Client: Which surface of the target does this binder cover? The target is a DUF4145 domain-containing protein from Gammaproteobacteria, and the binder is an 85-residue minibinder.

Target sequence: MNFDARYLDEFNQRFVEFRAIEADVVMGKRTENGCGKAFALLDNMELSYASGAYYGCLVLACTAIEASLNHEFGDAGNLKSKIEMSGYGEEIDWLRLLRNKIIHKNESSIVEYVVDDQQESELKELCKLAFIMAHTIYFDPKKPA

Starting binder: SPNAETIKELSGLVEEDKANATKAQDAGLEKYLKKSQELVDYIKALEEAGKATPEYVAELEDIIEKFLQNVGDVLEDVIAAAEAQ

Computed backbone of the complex, before any changes:
């Protein structure tokens, strides 16, 4: 990583991108999950994205979601079932699968050392979706009918 | 300058909410006040560097106002809960 003026400008631009998303998600919401672990991981996601560490951002998003769901539904059970119980399965199960491809050595890896502009744009969009959902699950959990 | 007045207004709102939030000792209030202050400081830095276009400052102001809306909503809930005790 270069720490020149261009890098700092890009860092600040990514920082603002996530802050704009966060502000939209949390505005008007009064429910807070209360899990301190999830709350801290949400901020670490932001720093990872701003730094350009997109794979780290995606892993932290999934971890924050897991912490939120464990707080809501208890530690027993697997993440997939808790995602389904949350009512957000269609919106976020892709992130669980993506995290597995990033972390586990026996999965088909999506991690590449050299990333072209198209791949970077796609990773950034995935990070933005993950950030929306991690905050939505934390601040606006679905209620039973 | 419209940026100078905007910075002054936002700084004042953040400081007022900080005083109220300190009494409540709530981590959510602390987070969004901190994030609001960081953006006010960023607007100041952009202004000092000659990079504070009106459009970009308006974008940053919108973010700050949304965070402060959240802070205000949470403060209302905390105060209501304390009074119910």

Consultant: A mostly helical face. The target's V16, A20, A23, V26, F39 and F139 offer nonpolar surface among the charged R19, E22, D43 and E46, with a loop carrying M27 and R30 at one end. The binder lays its second and third helices across it. All structures and outcomes here are computed predictions, with nothing measured in a lab. Each trial is compared with the baseline, the best design so far.

Client: For the K44E variant, which way does binding move?

Consultant: Downward: predicted binding deteriorates sharply. Binder K44, in helix 2, has no steady target contact, yet with glutamate there the binder cannot be placed reliably. Extra negative charge may be unwelcome near an acidic target, but the contacts don't explain the loss. K44 stays.

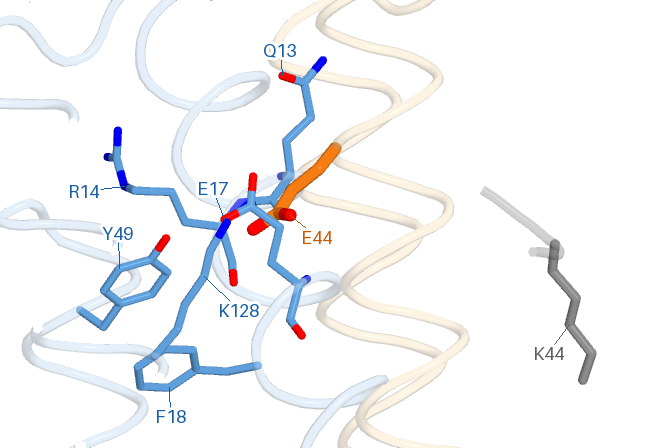
K44E overlaid on the baseline pose, with the old side chain gray, the new one orange, and target residues including R14, E17 and K128 blue. Each close-up shows one of several predicted models, with close polar atoms joined by dashes; a bond that most other predictions lack is treated as absent in the text.

Client: What is your verdict on F67Y: a help, a hindrance, or neither?

Consultant: A major hindrance, as modelled. Binder F67, in helix 3, rests against target R19, E22 and A23, and the tyrosine variant finds no convincing pose. The site probably has no room or polar partner for the added hydroxyl. F67 is kept.

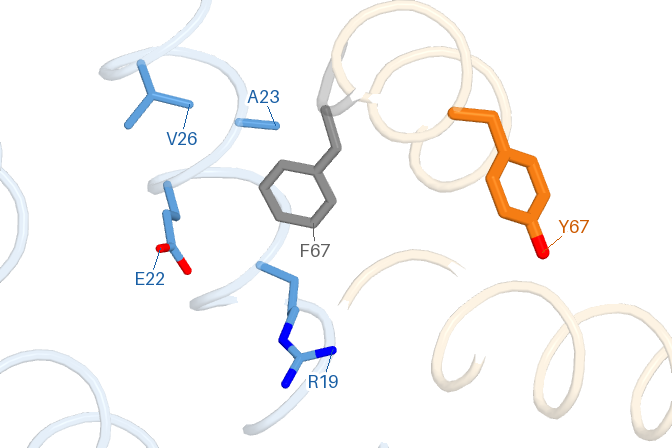
F67Y overlaid on the baseline pose, with target R19, E22, A23 and V26.

Client: Does D17Y+G28Q make this a weaker binder?

Consultant: Not weaker; predicted stronger, in fact. In helix 2, binder G28 only grazes target E32 and F39, whereas glutamine hydrogen-bonds to the target's K29 backbone and lies against its F139. Binder A27 also settles onto target F39. Position 17, in helix 1, makes no steady contact either way. Glutamine filling a gap is a plausible explanation, but neither mutation is tested alone. Both enter the baseline.

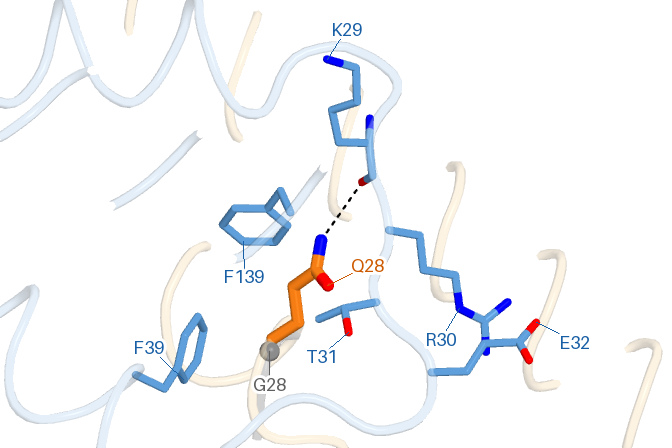
G28Q with target residues including K29, E32, F39 and F139.

Client: Is the F67W variant predicted to be the better binder?

Consultant: No, predicted far worse. Tryptophan meets the same target residues as phenylalanine, R19, E22 and A23, while binder Q69 loses touch with target M27. The larger ring may disturb how helix 3 sits, so keeping the same neighbours need not mean fitting as well. The baseline stands.

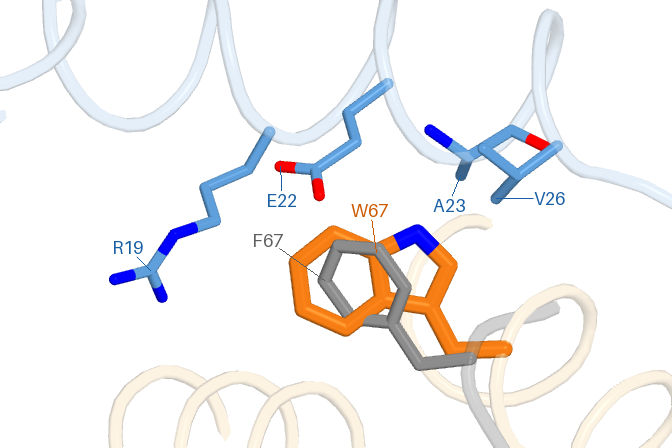
F67W with target R19, E22, A23 and V26.

Client: Is binding lost with K35F+E59V?

Consultant: Yes, predicted binding declines steeply, and no reliable pose remains. Binder K35, in helix 2, forms salt bridges with target E22, D43 and E46, and its backbone hydrogen-bonds to target R19. Binder E59, in helix 3, only brushes target V16. Putting an uncharged ring into that acidic cluster is the likelier cause, though the pair leaves this unproven. Neither is kept.

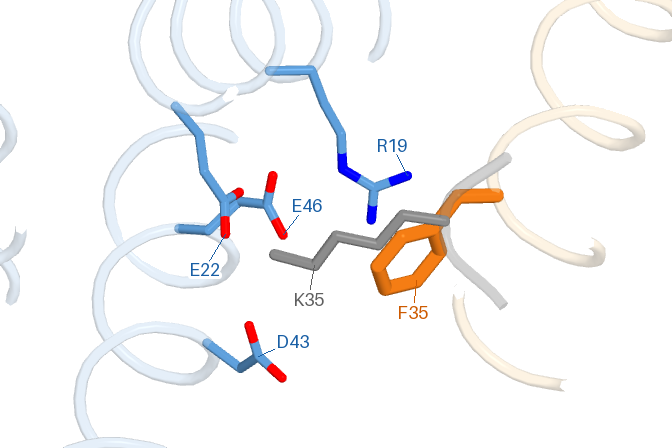
K35F overlaid on the baseline pose, with target R19, E22, D43 and E46.

Client: What happens to binding if we go with Q69R?

Consultant: Nothing really; the prediction is roughly unchanged. Both side chains reach from helix 3 to lean on target M27, and arginine's charge gains no partner. The baseline keeps Q69.

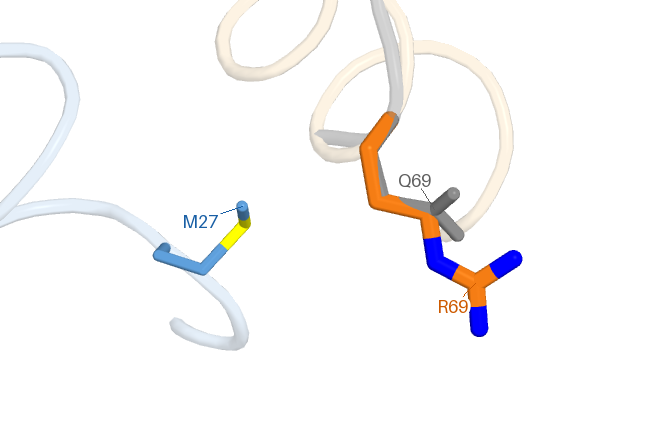
Q69R with target M27.

Client: In which direction does K31A+K51N take binding?

Consultant: Downward, and a long way, in the prediction. Binder K31, in helix 2, lies against target F39 and D43, hydrogen-bonding to the backbone of the first and forming a salt bridge with the second. Binder K51, in a loop, pairs with target D9. The variant removes both charges and has no dependable pose. Alanine cannot supply lysine's reach, but this trial alone cannot divide the blame. Both are dropped.

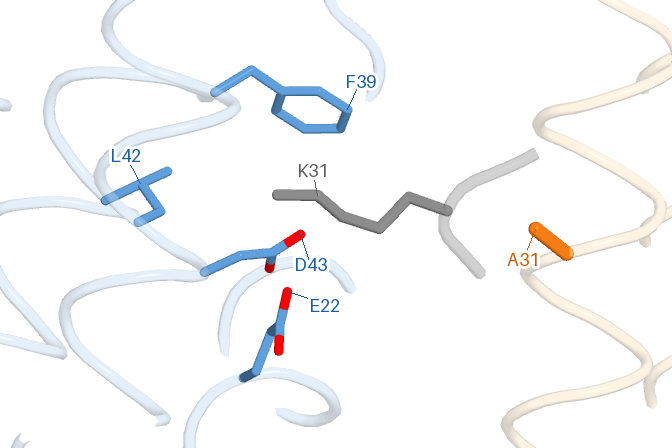
K31A overlaid on the baseline pose, with target E22, F39, L42 and D43.

Client: Would you call Y32H+L39K a help, a hindrance, or neither?

Consultant: A large predicted hindrance, leaving the binder's placement uncertain. Binder Y32, in helix 2, hydrogen-bonds to target E22 and nestles against target V26 and F139. Histidine may be too short to do both jobs. On the same helix, L39 skims target R19, where a lysine could be repelled. Either might matter, and neither goes forward.

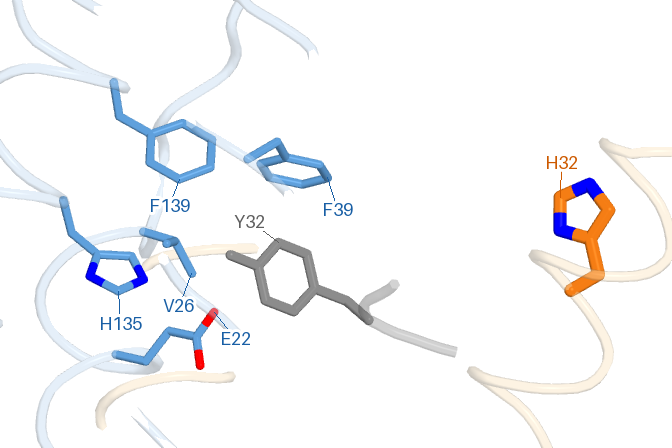
Y32H overlaid on the baseline pose, with target residues including E22, V26 and F139.

Client: Might K51Q weaken binding to the target?

Consultant: It is predicted to be no weaker, just equivalent. The binder loop gives up its salt bridge with target D9, and glutamine makes no lasting contact in its place. That bridge looks dispensable, which points toward K31A in the earlier pair, although asparagine at 51 is untested alone. The baseline retains K51.

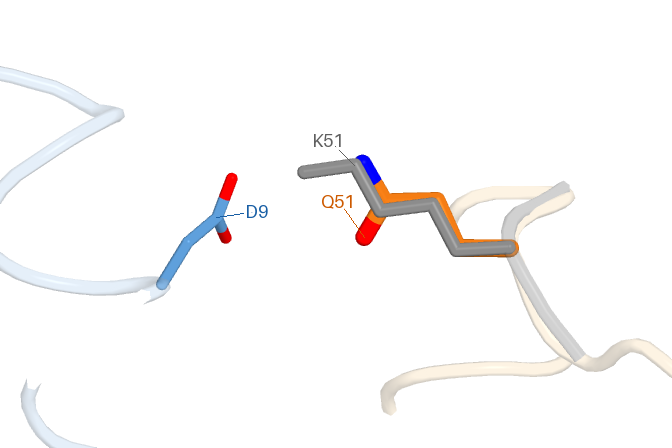
K51Q with target D9.

Client: Does Y32F+F67Y come out as the better binder?

Consultant: No, predicted much worse, with no trustworthy pose. Binder position 32 loses the hydroxyl that bonds to target E22, while position 67 gains one near target R19, E22 and A23. F67Y is already very damaging alone on the starting design, so this says little about Y32F. The baseline is unchanged.

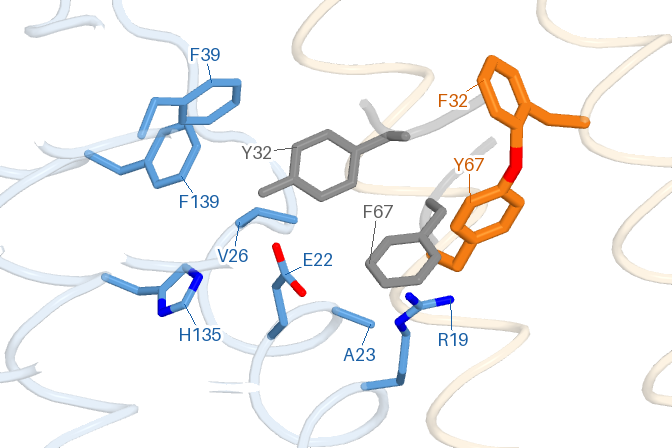
Y32F+F67Y overlaid on the baseline pose, with target residues including R19, E22, V26 and F139.

Client: Do we lose binding with K35Q+F67W?

Consultant: Yes, computed binding falls greatly. Glutamine at 35 loses the salt bridges to target E22, D43 and E46, and both new side chains rest only on target R19. The pose shifts: binder Q28 lets go of target K29 and F139, and binder K31 loses its hydrogen bond to the target's F39 backbone. Since F67W is harmful alone, the share due to K35Q is unclear. Neither is adopted.

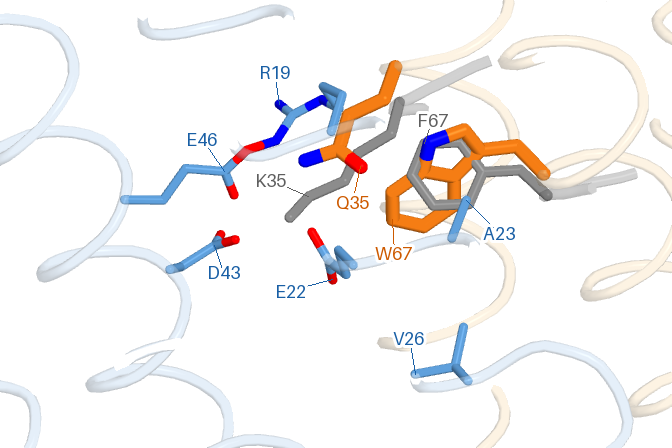
K35Q+F67W with target R19, E22, A23, V26, D43 and E46.

Client: And if we go with I63V?

Consultant: Predicted binding stays about the same. Valine is one carbon smaller but still covers target R19 and A20 from helix 3, and binder L39 now settles against that arginine too. Either branched nonpolar residue seems to fit. I63 remains.

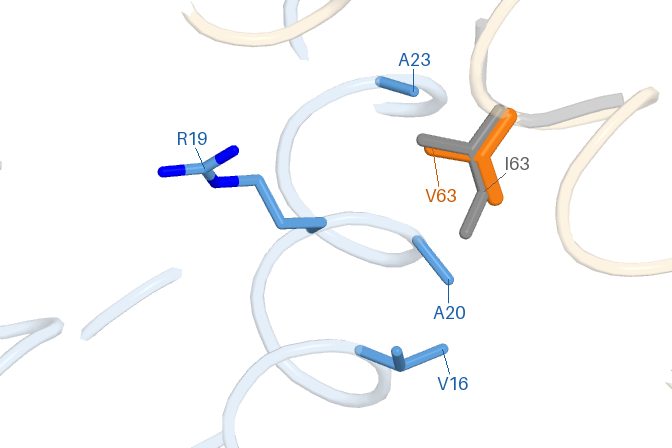
I63V with target V16, R19, A20 and A23.

Client: For K35N+N70F, what is the direction of any change?

Consultant: Downward: modelled binding deteriorates severely, and no clear pose emerges. Asparagine at 35 lacks the length and charge that let lysine engage the target's acidic cluster. Binder N70, in helix 3, hydrogen-bonds to the backbone of target V26 and K29, which a phenylalanine side chain cannot do. Either loss could be responsible, and the pair is discarded.

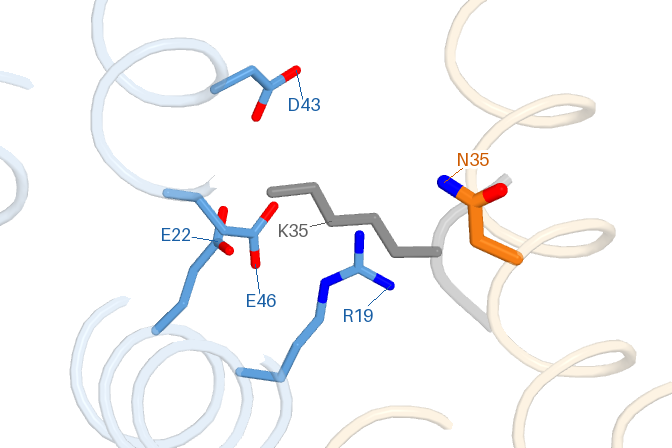
K35N overlaid on the baseline pose, with target R19, E22, D43 and E46.

Client: Is D77S a help, a hindrance, or neither?

Consultant: Neither, really, by the prediction. Binder D77, in helix 3, forms a salt bridge with target R30, which serine scarcely reaches. Binder D73 also pairs with that arginine and may be enough. D77 stays in the baseline.

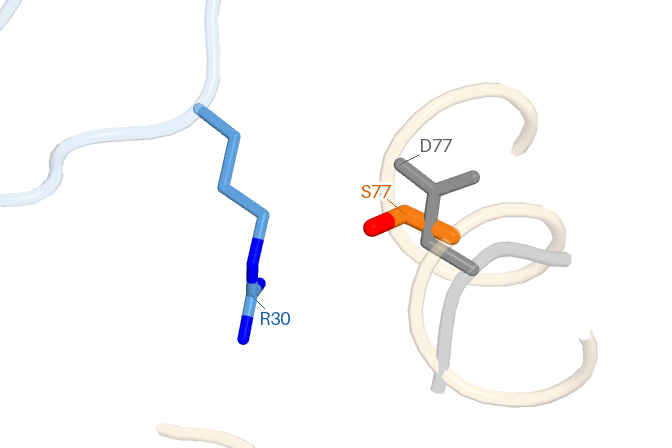
D77S with target R30.

Client: Could you tell me whether Y32A+K66R gives a weaker binder?

Consultant: Yes, a far weaker one is predicted, with no settled pose. Alanine removes the binder ring and hydroxyl that engage target E22, V26 and F139. Binder K66, in helix 3, lies along target A23 and M27 and pairs with target D24. Arginine preserves that charge, so I suspect Y32A more, though it is not isolated. Neither is carried forward.

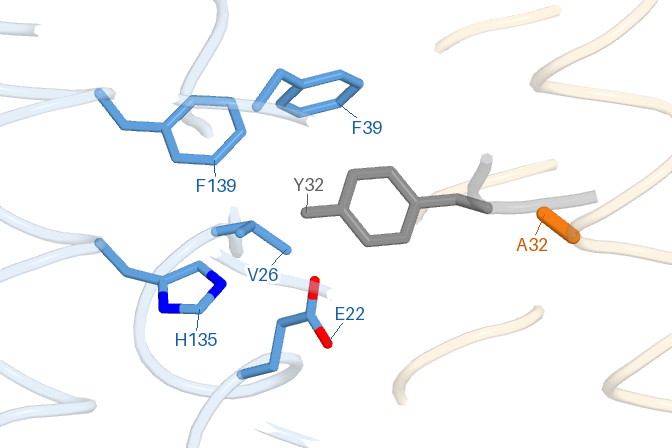
Y32A overlaid on the baseline pose, with target residues including E22, V26 and F139.

Client: Is E59Q expected to bind better?

Consultant: No, predicted comparable. Binder E59 makes only glancing contact with target V16, and glutamine has no steady partner, so this charge appears to matter little. The baseline holds.

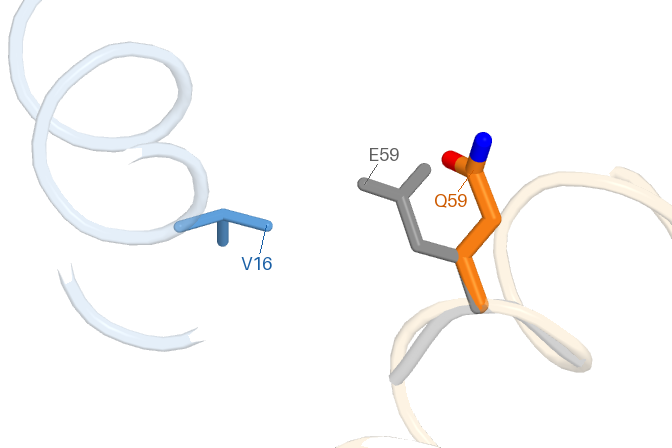
E59Q with target V16.

Client: Is binding lost with E16K?

Consultant: No, the prediction shows a gain. Binder position 16, in helix 1, has no steady target contact before or after, and binder Q69 actually comes away from target M27, so the contacts don't account for it. A less negative binder may suit this acidic target at longer range. E16K joins the baseline.

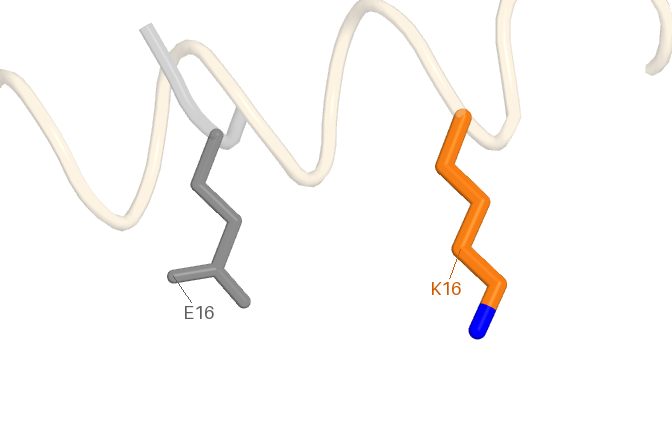
E16K with the old binder overlaid on the new pose and no target residue close enough to draw.

Client: What happens to binding with Y56A+E76P?

Consultant: It is predicted to get weaker. Both sit in helix 3. Binder Y56 lightly touches target V16, which alanine does not, and position 76 has no steady contact in either the baseline or the variant. Binder D26 gains a salt bridge with target R30, but binder D77 loses its own, and binder K31 no longer nestles against target D43. Proline may distort the helix, though losing the tyrosine could also contribute. The pair is not kept.

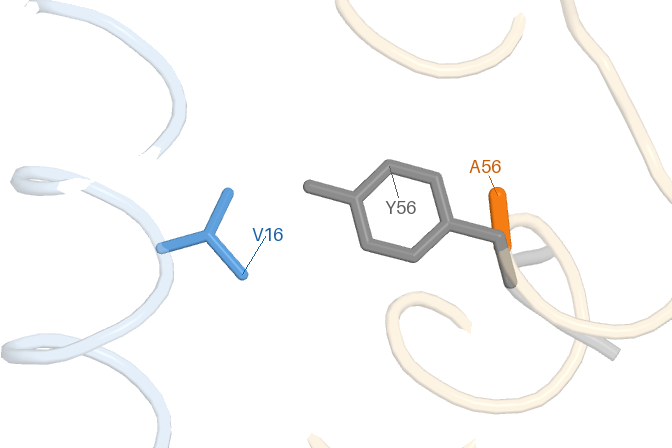
Y56A with target V16.

Client: Which design comes out best overall?

Consultant: The one carrying E16K+D17Y+G28Q. It is predicted to bind far better than the start, with a confidently modelled interface. In it, binder Q28 rests on target F39 and F139, without the earlier hydrogen bond to target K29, and binder A24 meets target G34.

Final binder: SPNAETIKELSGLVEKYKANATKAQDAQLEKYLKKSQELVDYIKALEEAGKATPEYVAELEDIIEKFLQNVGDVLEDVIAAAEAQ

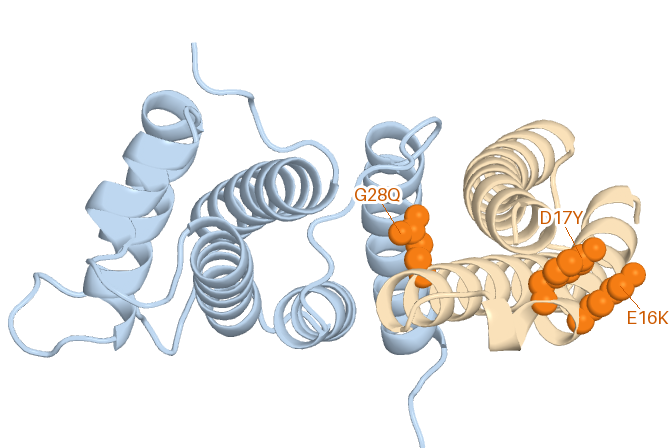
The final complex, with the target pale blue, the binder pale orange, and side chains that differ from the start as orange spheres.

Client: So what does this target want from a binder?

Consultant: The predictions favor closely fitted rings alongside lysines that reach its acidic residues. The clearest case is phenylalanine at binder position 67, over target R19, E22 and A23. They also favor keeping binder K31 and K35 at the target's acidic cluster, Y32 for both packing and hydrogen bonding, and perhaps N70 for its backbone bonds, though that evidence comes from paired mutations. Glutamine at 28 with tyrosine at 17 is favored, as is lysine at 16, away from the interface.

There is latitude at binder positions 51, 59, 63, 69 and 77, where the single mutations tried change little. The predictions argue against tyrosine or tryptophan at 67 and glutamate at 44 and, less certainly, against removing the charge at 31 or 35, shrinking residue 32, or putting proline at 76 in helix 3.